# A nanobody on the helices of a Streptomyces DUF5133 protein

The surface this nanobody covered was mostly helical. It belonged to a DUF5133 domain-containing protein from Streptomyces, and it set leucine, valine and aromatic side chains beside a cluster of charged ones.

Target sequence: MLLPDRHLVADLLSRYRAWERLVLADPLDTTTRSRFEDVAYTLCVLMGQRTAREAIVKAEAYLRRIKPVPIFPEGTERVGPGVGDRP

Starting nanobody: QVQLVESGGGSVQAGGSLRLSCAASGTTFRISAMGWFRQAPGKEREGVAALNTRDGSTYYADSVKGRFTVSLDNAKNTVYLQMNSLKPEDTALYYCAAGLVSPRLVLDPEVYLYWGQGTQVTVSA

A model of the two together, with the target as the first chain:
């Protein structure tokens, strides 16, 4: 299973947020808008999502995890039925 | 996740030539552009030459057009920068970079994802 580099995801999300603020402050800055659109697309590709909104949500969730847990690790059993734990 | 290692830098007299190499390793399926950037002391990093890895299109800064040629060897995952007719103004630390970059931004260092450590090029008068 291929996981994105956490430092790369963090850096891209930081650039996305910074450029988002600049675009809102000066919507006619075509250079900043182009960079913003580019990083948004890159996040979509990196996180496997169709929209920037979904990509940002996934990126944030990905960065909150300390260590990724394999989706189906051998020997992982849960006591009782239940709500799936979605990391 | 891509690792980039530059080589081929050095010192040369004006009018000389150098060829830089950048070996790429790792997964490149999410890379659409590879390029060369440079930073001289006291200046901002600037785009020098780049190529679109999908269609082979090449892009050059005006200051190097006609003197520099960028190329890609897909079999070796290596991008090259042939630098001819070198000038003292070409003196800089040269970086290889890779990213998922739209065509209008291929010479914009701010949108590249992966960077090498750089190789020094020094051109004496």
């Amino acid at each position: 299973m291929l996981l994105p580099d956490r430092h790369l995801v963090a850096d891209l999300l930081s650039r996305y947020r910074a450029w988002e603020r600049l675009v809102l402050a000066d919507p006619l800055d075509t250079t900043t808008r182009s960079r913003f659109e580019d990083v948004a697309y890159t996040l979509c590709v990196l996180m496997g999502q169709r929209t920037a909104r979904e990509a940002i949500v996934k990126a944030e969730a990905y960065l909150r995890r300390i260590k990724p847990v394999p989706i189906f690790p051998e020997g992982t059993e849960r006591v009782g039925p239940g709500v799936g734990d979605r990391p | 996740q891509v690792q980039l290692v530059e080589s081929g830098g050095g010192s040369v007299q004006a009018g000389g030539s150098l060829r830089l190499s950048c070996a790429a390793s790792g997964t490149t399926f999410r890379i659409s552009a590879m390029g060369w950037f440079r930073q001289a002391p006291g200046k901002e990093r600037e785009g020098v030459a780049a190529l679109n890895t999908r269609d082979g299109s090449t892009y050059y800064a005006d200051s190097v057009k006609g003197r520099f040629t960028v190329s890609l060897d897909n079999a070796k995952n290596t991008v090259y920068l042939q630098m001819n007719s070198l000038k003292p103004e070409d003196t800089a630390l040269y970086y290889c970079a890779a990213g998922l970059v739209s065509p209008r931004l291929v010479l914009d260092p701010e949108v590249y994802l992966y960077w090498g450590q750089g190789t020094q090029v020094t051109v004496s008068a």

The target's Leu8, Leu12, Tyr41, Thr42 and Val45 offered places to pack, while Arg15, Ser34, Arg35 and Asp38 offered polar partners. The nanobody reached them mainly through its third binding loop, CDR3. Its residues are numbered sequentially, not by an antibody scheme.

Every structure and binding effect described here was computed, not measured. Each design was made from the best design so far and compared with it, and mutated residues are always the nanobody's.

## CDR3 along the helical face

Mutating Val101 to Trp reduced predicted binding. This CDR3 valine had only grazed the target's Asp38, and the variant could not be placed reliably. The large indole ring may have been hard to accommodate.

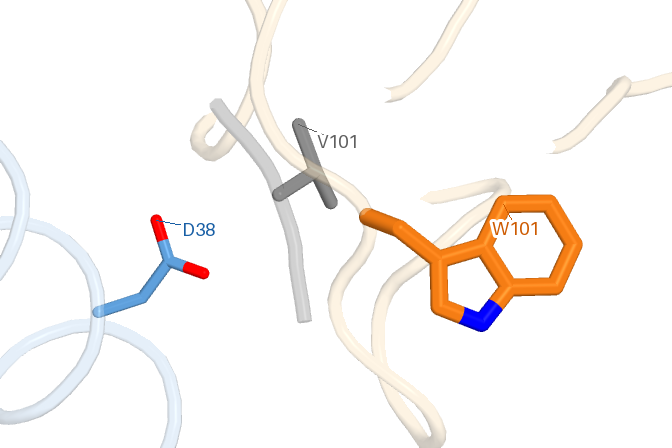
Val101 to Trp overlaid on the earlier pose near Asp38, with the old side chain gray, the new one orange and target residues blue. Each close-up shows one of several predicted models, with close polar atoms joined by dashes; the description keeps to bonds found in a majority of the models.

With Asp108 changed to Lys, predicted affinity fell. The aspartate had formed a salt bridge with the target's Arg35. Lysine would bring two positive charges together, a plausible reason why no dependable pose emerged.

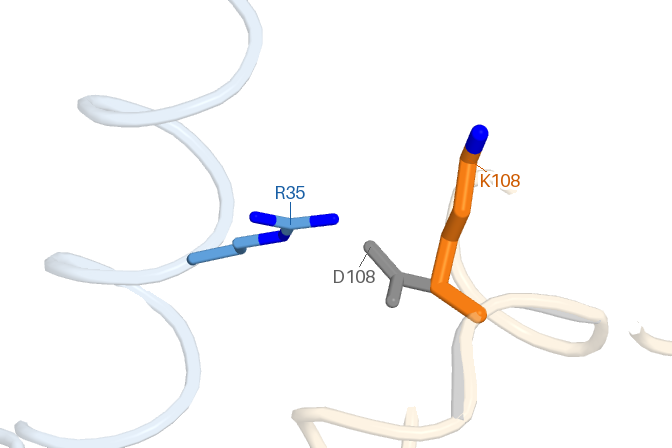
Asp108 to Lys overlaid on the earlier pose, beside the target's Arg35.

A design combining Arg104 to Ser, Tyr112 to Ala and Tyr114 to Trp underperformed in silico. On the target, Arg104 had hydrogen-bonded to Ser34, Tyr112 had brushed Arg15, and Tyr114 had packed against Leu8. The new pose was uncertain, and no single mutation could be blamed.

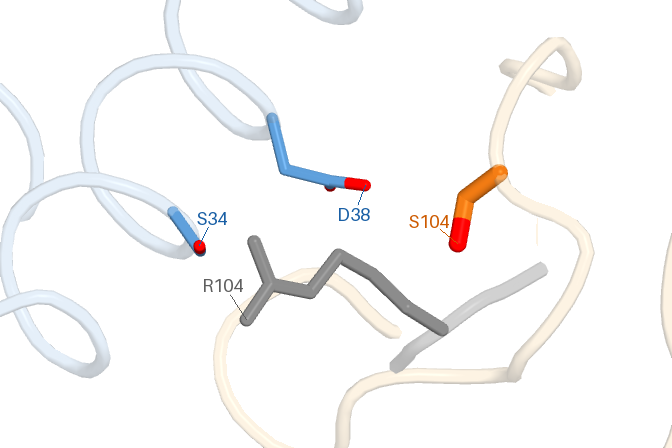
Arg104 to Ser on the earlier pose, with the target's Ser34 and Asp38.

Tyr114 to Met, made alone, lowered predicted affinity and left the docking unresolved. Methionine is hydrophobic but flexible, so it may have covered the target's Leu8 less well than a rigid ring.

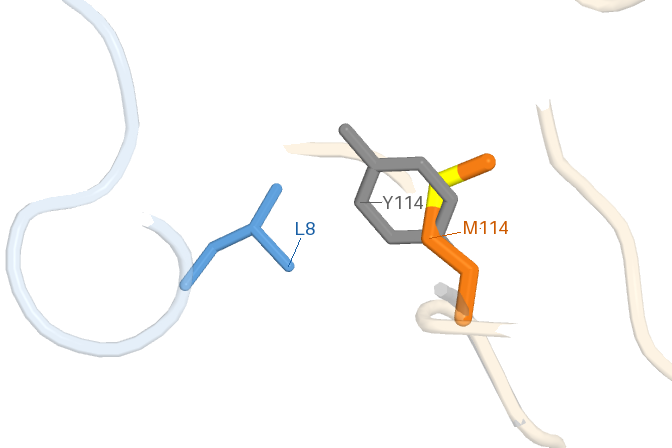
Tyr114 to Met on the earlier pose, next to the target's Leu8.

Changing Arg104 to Asn left predicted binding essentially unchanged. The pose shifted, and the hydrogen bond to the target's Ser34 faded to a slight touch. That bond apparently contributed little, and the starting nanobody remained the best design so far.

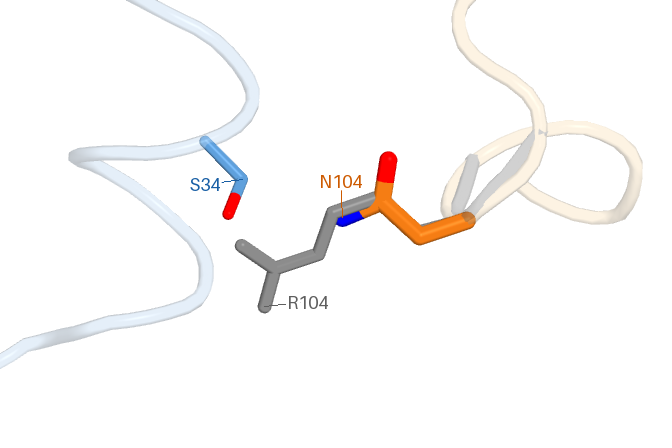
Arg104 to Asn near the target's Ser34, with the old binder laid onto the new pose.

The design with Val101 changed to Asn underperformed in silico. Asparagine might seem a reasonable neighbor for the target's Asp38, but the model found no convincing arrangement. Since tryptophan had also fared worse, the position seemed to prefer something both compact and nonpolar.

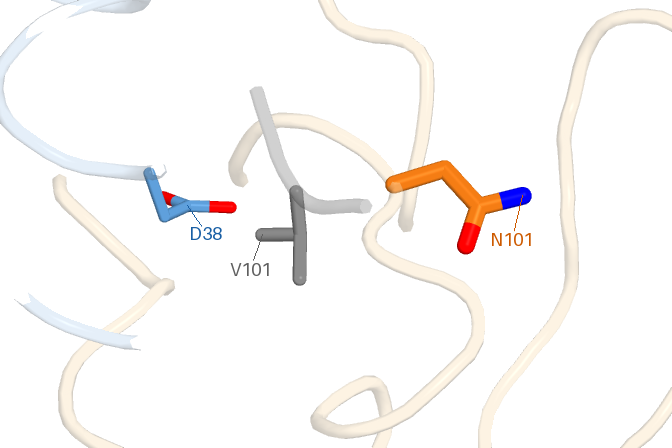
Val101 to Asn on the earlier pose, close to the target's Asp38.

## CDR1 and the seating of CDR3

Mutating Ala33 to Leu, in CDR1, improved predicted binding and was carried forward. Neither residue made steady contact with the target, but the pose shifted. The nanobody's Val101 now packed against the target's Tyr41, Thr42 and Val45. Meanwhile, Ser102 lost its backbone hydrogen bond to Asp38, Arg104 lost its bond to Ser34, and Leu105 stopped packing against Asp38. The larger side chain probably acted indirectly, reseating CDR3 in a way that traded some polar contacts for hydrophobic burial.

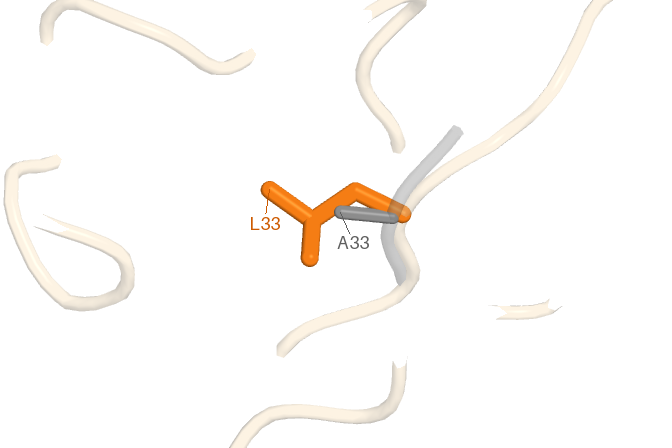
Ala33 to Leu, with the old binder laid onto the new pose and no target residue near enough to draw.

Val111 to Gly, back in CDR3, sharply reduced predicted binding. Valine had rested against the target's Asp38, and the variant had no trustworthy pose. Glycine removes that packing and may also have loosened the loop.

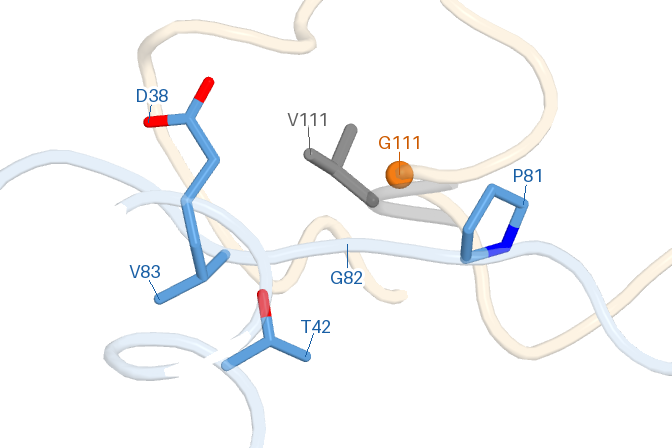
Val111 to Gly on the earlier pose, with target residues including Asp38 and Thr42.

Predicted affinity fell steeply when Leu105 to Glu, Glu110 to Gln and Tyr112 to Asn were combined. Leu105 had packed against the target's Ser34 and Arg35, with a backbone hydrogen bond to Asp38. Glu110 had hydrogen-bonded to Arg15 and Trp19, and Tyr112 had grazed Arg15. No reliable complex was found, and the three effects could not be separated.

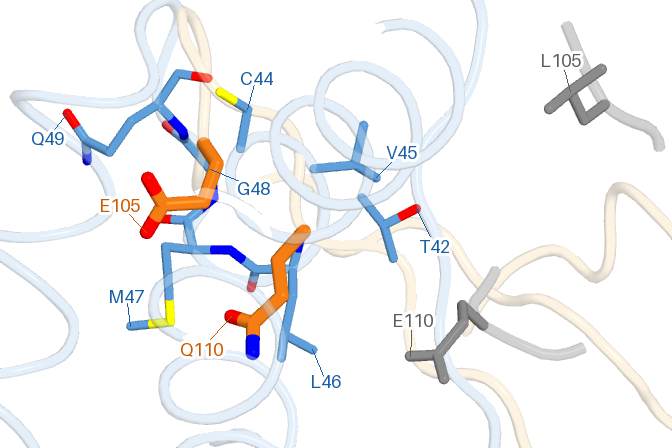
Glu110 to Gln and Leu105 to Glu overlaid on the earlier pose, with target residues including Thr42, Val45 and Leu46.

On its own, Leu105 to Thr reduced predicted binding, leaving the nanobody's placement in doubt. Threonine is shorter and more polar, and probably could not reproduce leucine's packing against the target's Ser34 and Arg35.

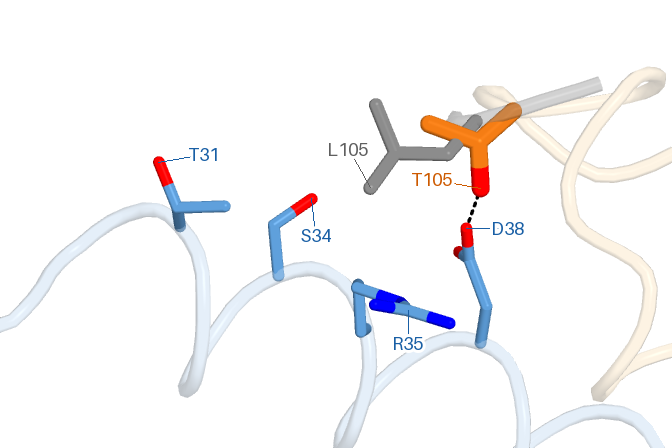
Leu105 to Thr among the target's Thr31, Ser34, Arg35 and Asp38.

The design with Ser102 changed to Val outperformed in silico and joined Leu33 in the best design so far. Both serine and valine only skimmed the target's Tyr41, so the contacts did not explain the gain. A branched side chain may have steadied the loop.

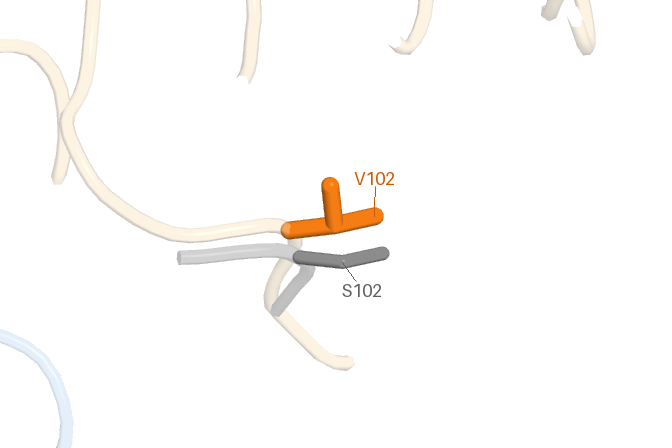
Ser102 to Val, with no target residue close enough to be shown.

## The arginines and the hydrophobic patch

Tyr112 to Arg caused a large drop in predicted affinity. By now, the tyrosine made a backbone hydrogen bond with the target's Arg15. Arginine could in principle keep such a bond, but the variant had no settled pose, perhaps because it added positive charge beside Arg15 and removed a supporting ring.

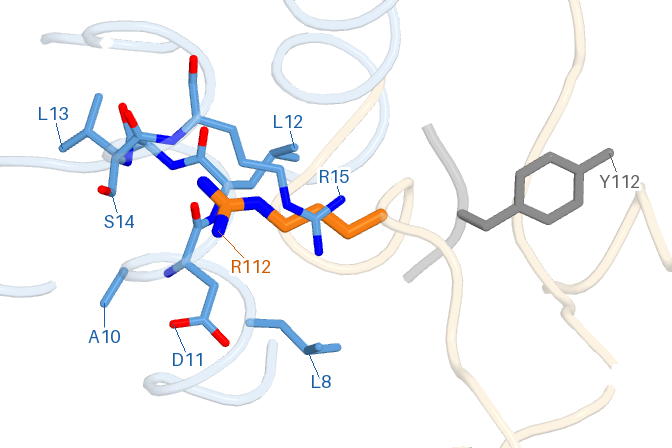
Tyr112 to Arg on the earlier pose, with target residues including Leu8, Leu12 and Arg15.

Val101 to Ile reduced predicted binding. Isoleucine kept the contacts with the target's Tyr41, Thr42 and Val45 and added one with Asp38. Elsewhere, the nanobody's Leu105 lost its packing against Ser34, although Asp108 was no longer close to the like-charged Asp38. Even one extra carbon seemed enough to disturb the fit.

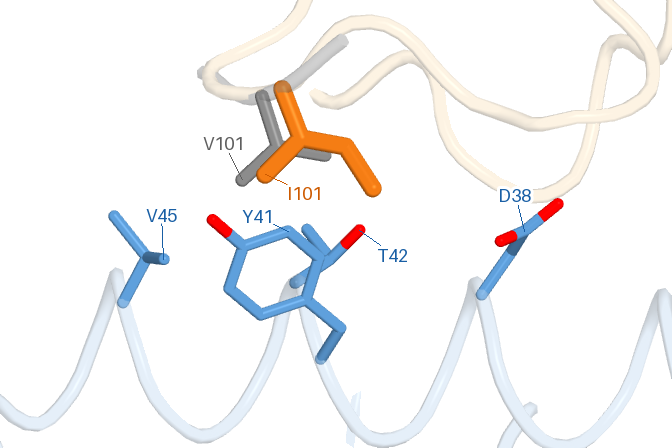
Val101 to Ile against the target's Asp38, Tyr41, Thr42 and Val45.

Together, Phe29 to Ser, Leu105 to Thr and Pro109 to Glu underperformed badly in silico. Phe29, in CDR1, had packed against the target's Leu2, Leu105 had lain across Ser34 and Arg35, and Pro109 had lightly touched Arg15 and Arg35. The variant could not be positioned with confidence. Thr105 had already been unfavorable alone, but the share of the other mutations was unknown.

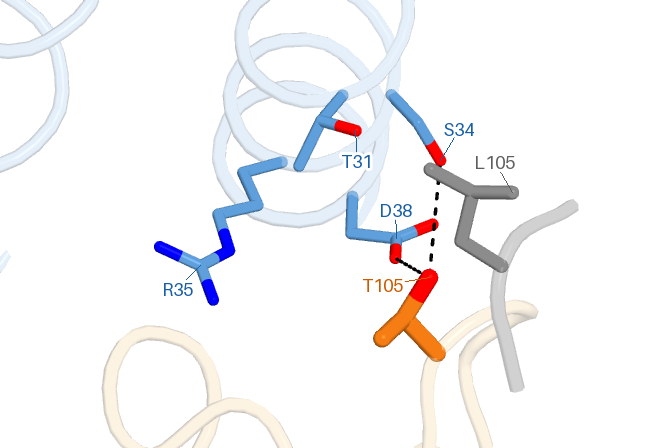
Leu105 to Thr, with the target's Thr31, Ser34, Arg35 and Asp38 around it.

When Glu110 to Gln was tested alone, predicted affinity fell a long way. Glutamine kept the backbone hydrogen bond to the target's Arg15 and both the hydrogen bond and the packing with Trp19. The nanobody's Asp108 even lost its unfavorable closeness to Asp38. These contacts did not account for the drop, which suggests that glutamate's negative charge mattered near Arg15 and Arg35.

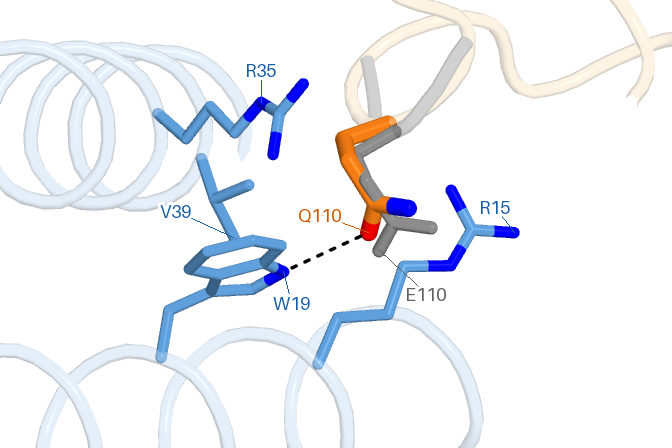
Glu110 to Gln amid the target's Arg15, Trp19, Arg35 and Val39.

Combining Gly99 to Thr, Asp108 to Gly and Pro109 to Glu greatly improved predicted binding, and all three mutations were kept. Thr99 lightly touched the target's Thr42, where glycine had made no steady contact, and Glu109 grazed only Arg15. Gly108 gave up the aspartate's packing and salt bridge with Arg35, but also shed its like-charge proximity to Asp38.

The nanobody's Glu110 took over that salt bridge and gained packing against Arg35 and Val39, while losing its hydrogen bond to Trp19. Pairing with Arg35 without crowding Asp38 may explain the gain, though no one mutation could be credited.

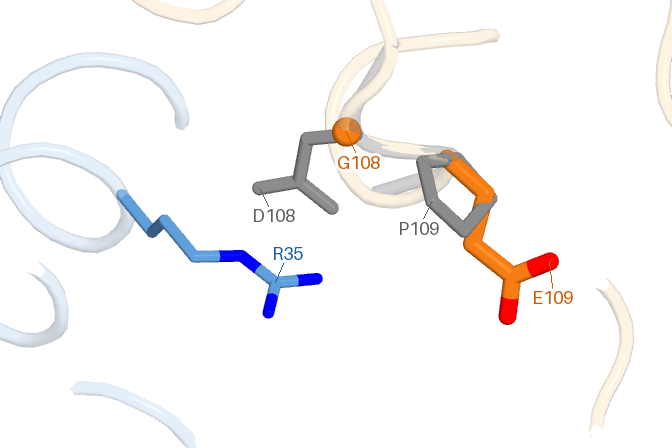
Asp108 to Gly and Pro109 to Glu near the target's Arg35, with the old binder laid onto the new pose.

A design carrying Leu105 to Phe, Glu110 to Trp and Leu113 to Phe had much lower predicted affinity and no credible pose. Trp110 could not keep the salt bridge to the target's Arg35. The phenylalanines added bulk where Leu105 had met Ser34 and Arg35, and where Leu113 had met Leu12 and Thr42. Lost charge, crowding or both could have been responsible.

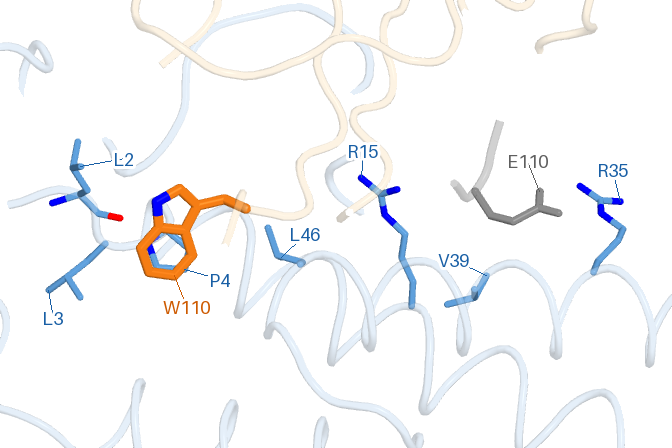
Glu110 to Trp on the earlier pose, with target residues including Arg15, Arg35 and Val39.

## CDR2

Arg54 to Lys made no real difference to predicted binding and was not kept. The swap preserved the positive charge, and neither side chain touched the target consistently.

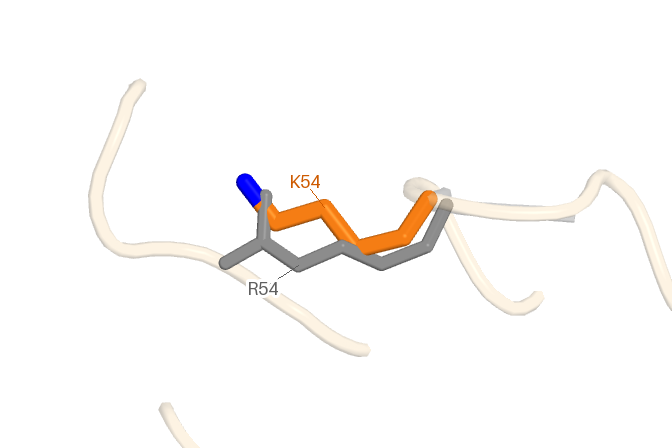
Arg54 to Lys, with no target residue within drawing range.

## What this target wants

The best design overall carried Ala33 to Leu, Gly99 to Thr, Ser102 to Val, Asp108 to Gly and Pro109 to Glu. It far outperformed the starting nanobody in silico, with a confidently modelled interface.

Final nanobody: QVQLVESGGGSVQAGGSLRLSCAASGTTFRISLMGWFRQAPGKEREGVAALNTRDGSTYYADSVKGRFTVSLDNAKNTVYLQMNSLKPEDTALYYCAATLVVPRLVLGEEVYLYWGQGTQVTVSA

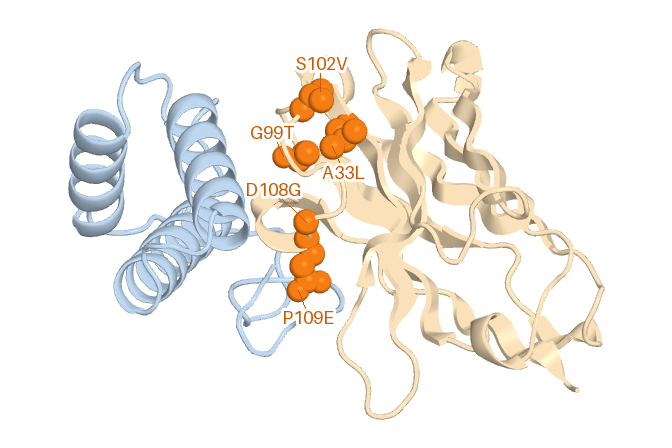
The whole final complex, with the target pale blue, the nanobody pale orange and the mutated side chains as orange spheres.

The predictions favored closely fitted hydrophobic side chains in CDR3: Val101 against the target's Tyr41, Thr42 and Val45, Leu105 against Ser34 and Arg35, Val111 against Asp38 and Val39, and Tyr114 against Leu8. Leu100 and Leu113 added packing, though neither was tested alone.

Among polar contacts, they favored a negative charge at nanobody position 110, which finally paired with the target's Arg35. Backbone hydrogen bonds tied Glu110 and Tyr112 to Arg15, and Arg104 and Leu105 to Asp38. Arg104 also ended in a salt bridge with Glu37, although it had tolerated asparagine earlier. Leu33 and Val102 improved predicted binding with little or no contact, probably by shaping CDR3.

The predictions argued against positive charge at nanobody positions 108 and 112, neutralizing Glu110, shrinking Leu105 or Val111, swapping Tyr114 for methionine, and making Val101 larger or polar.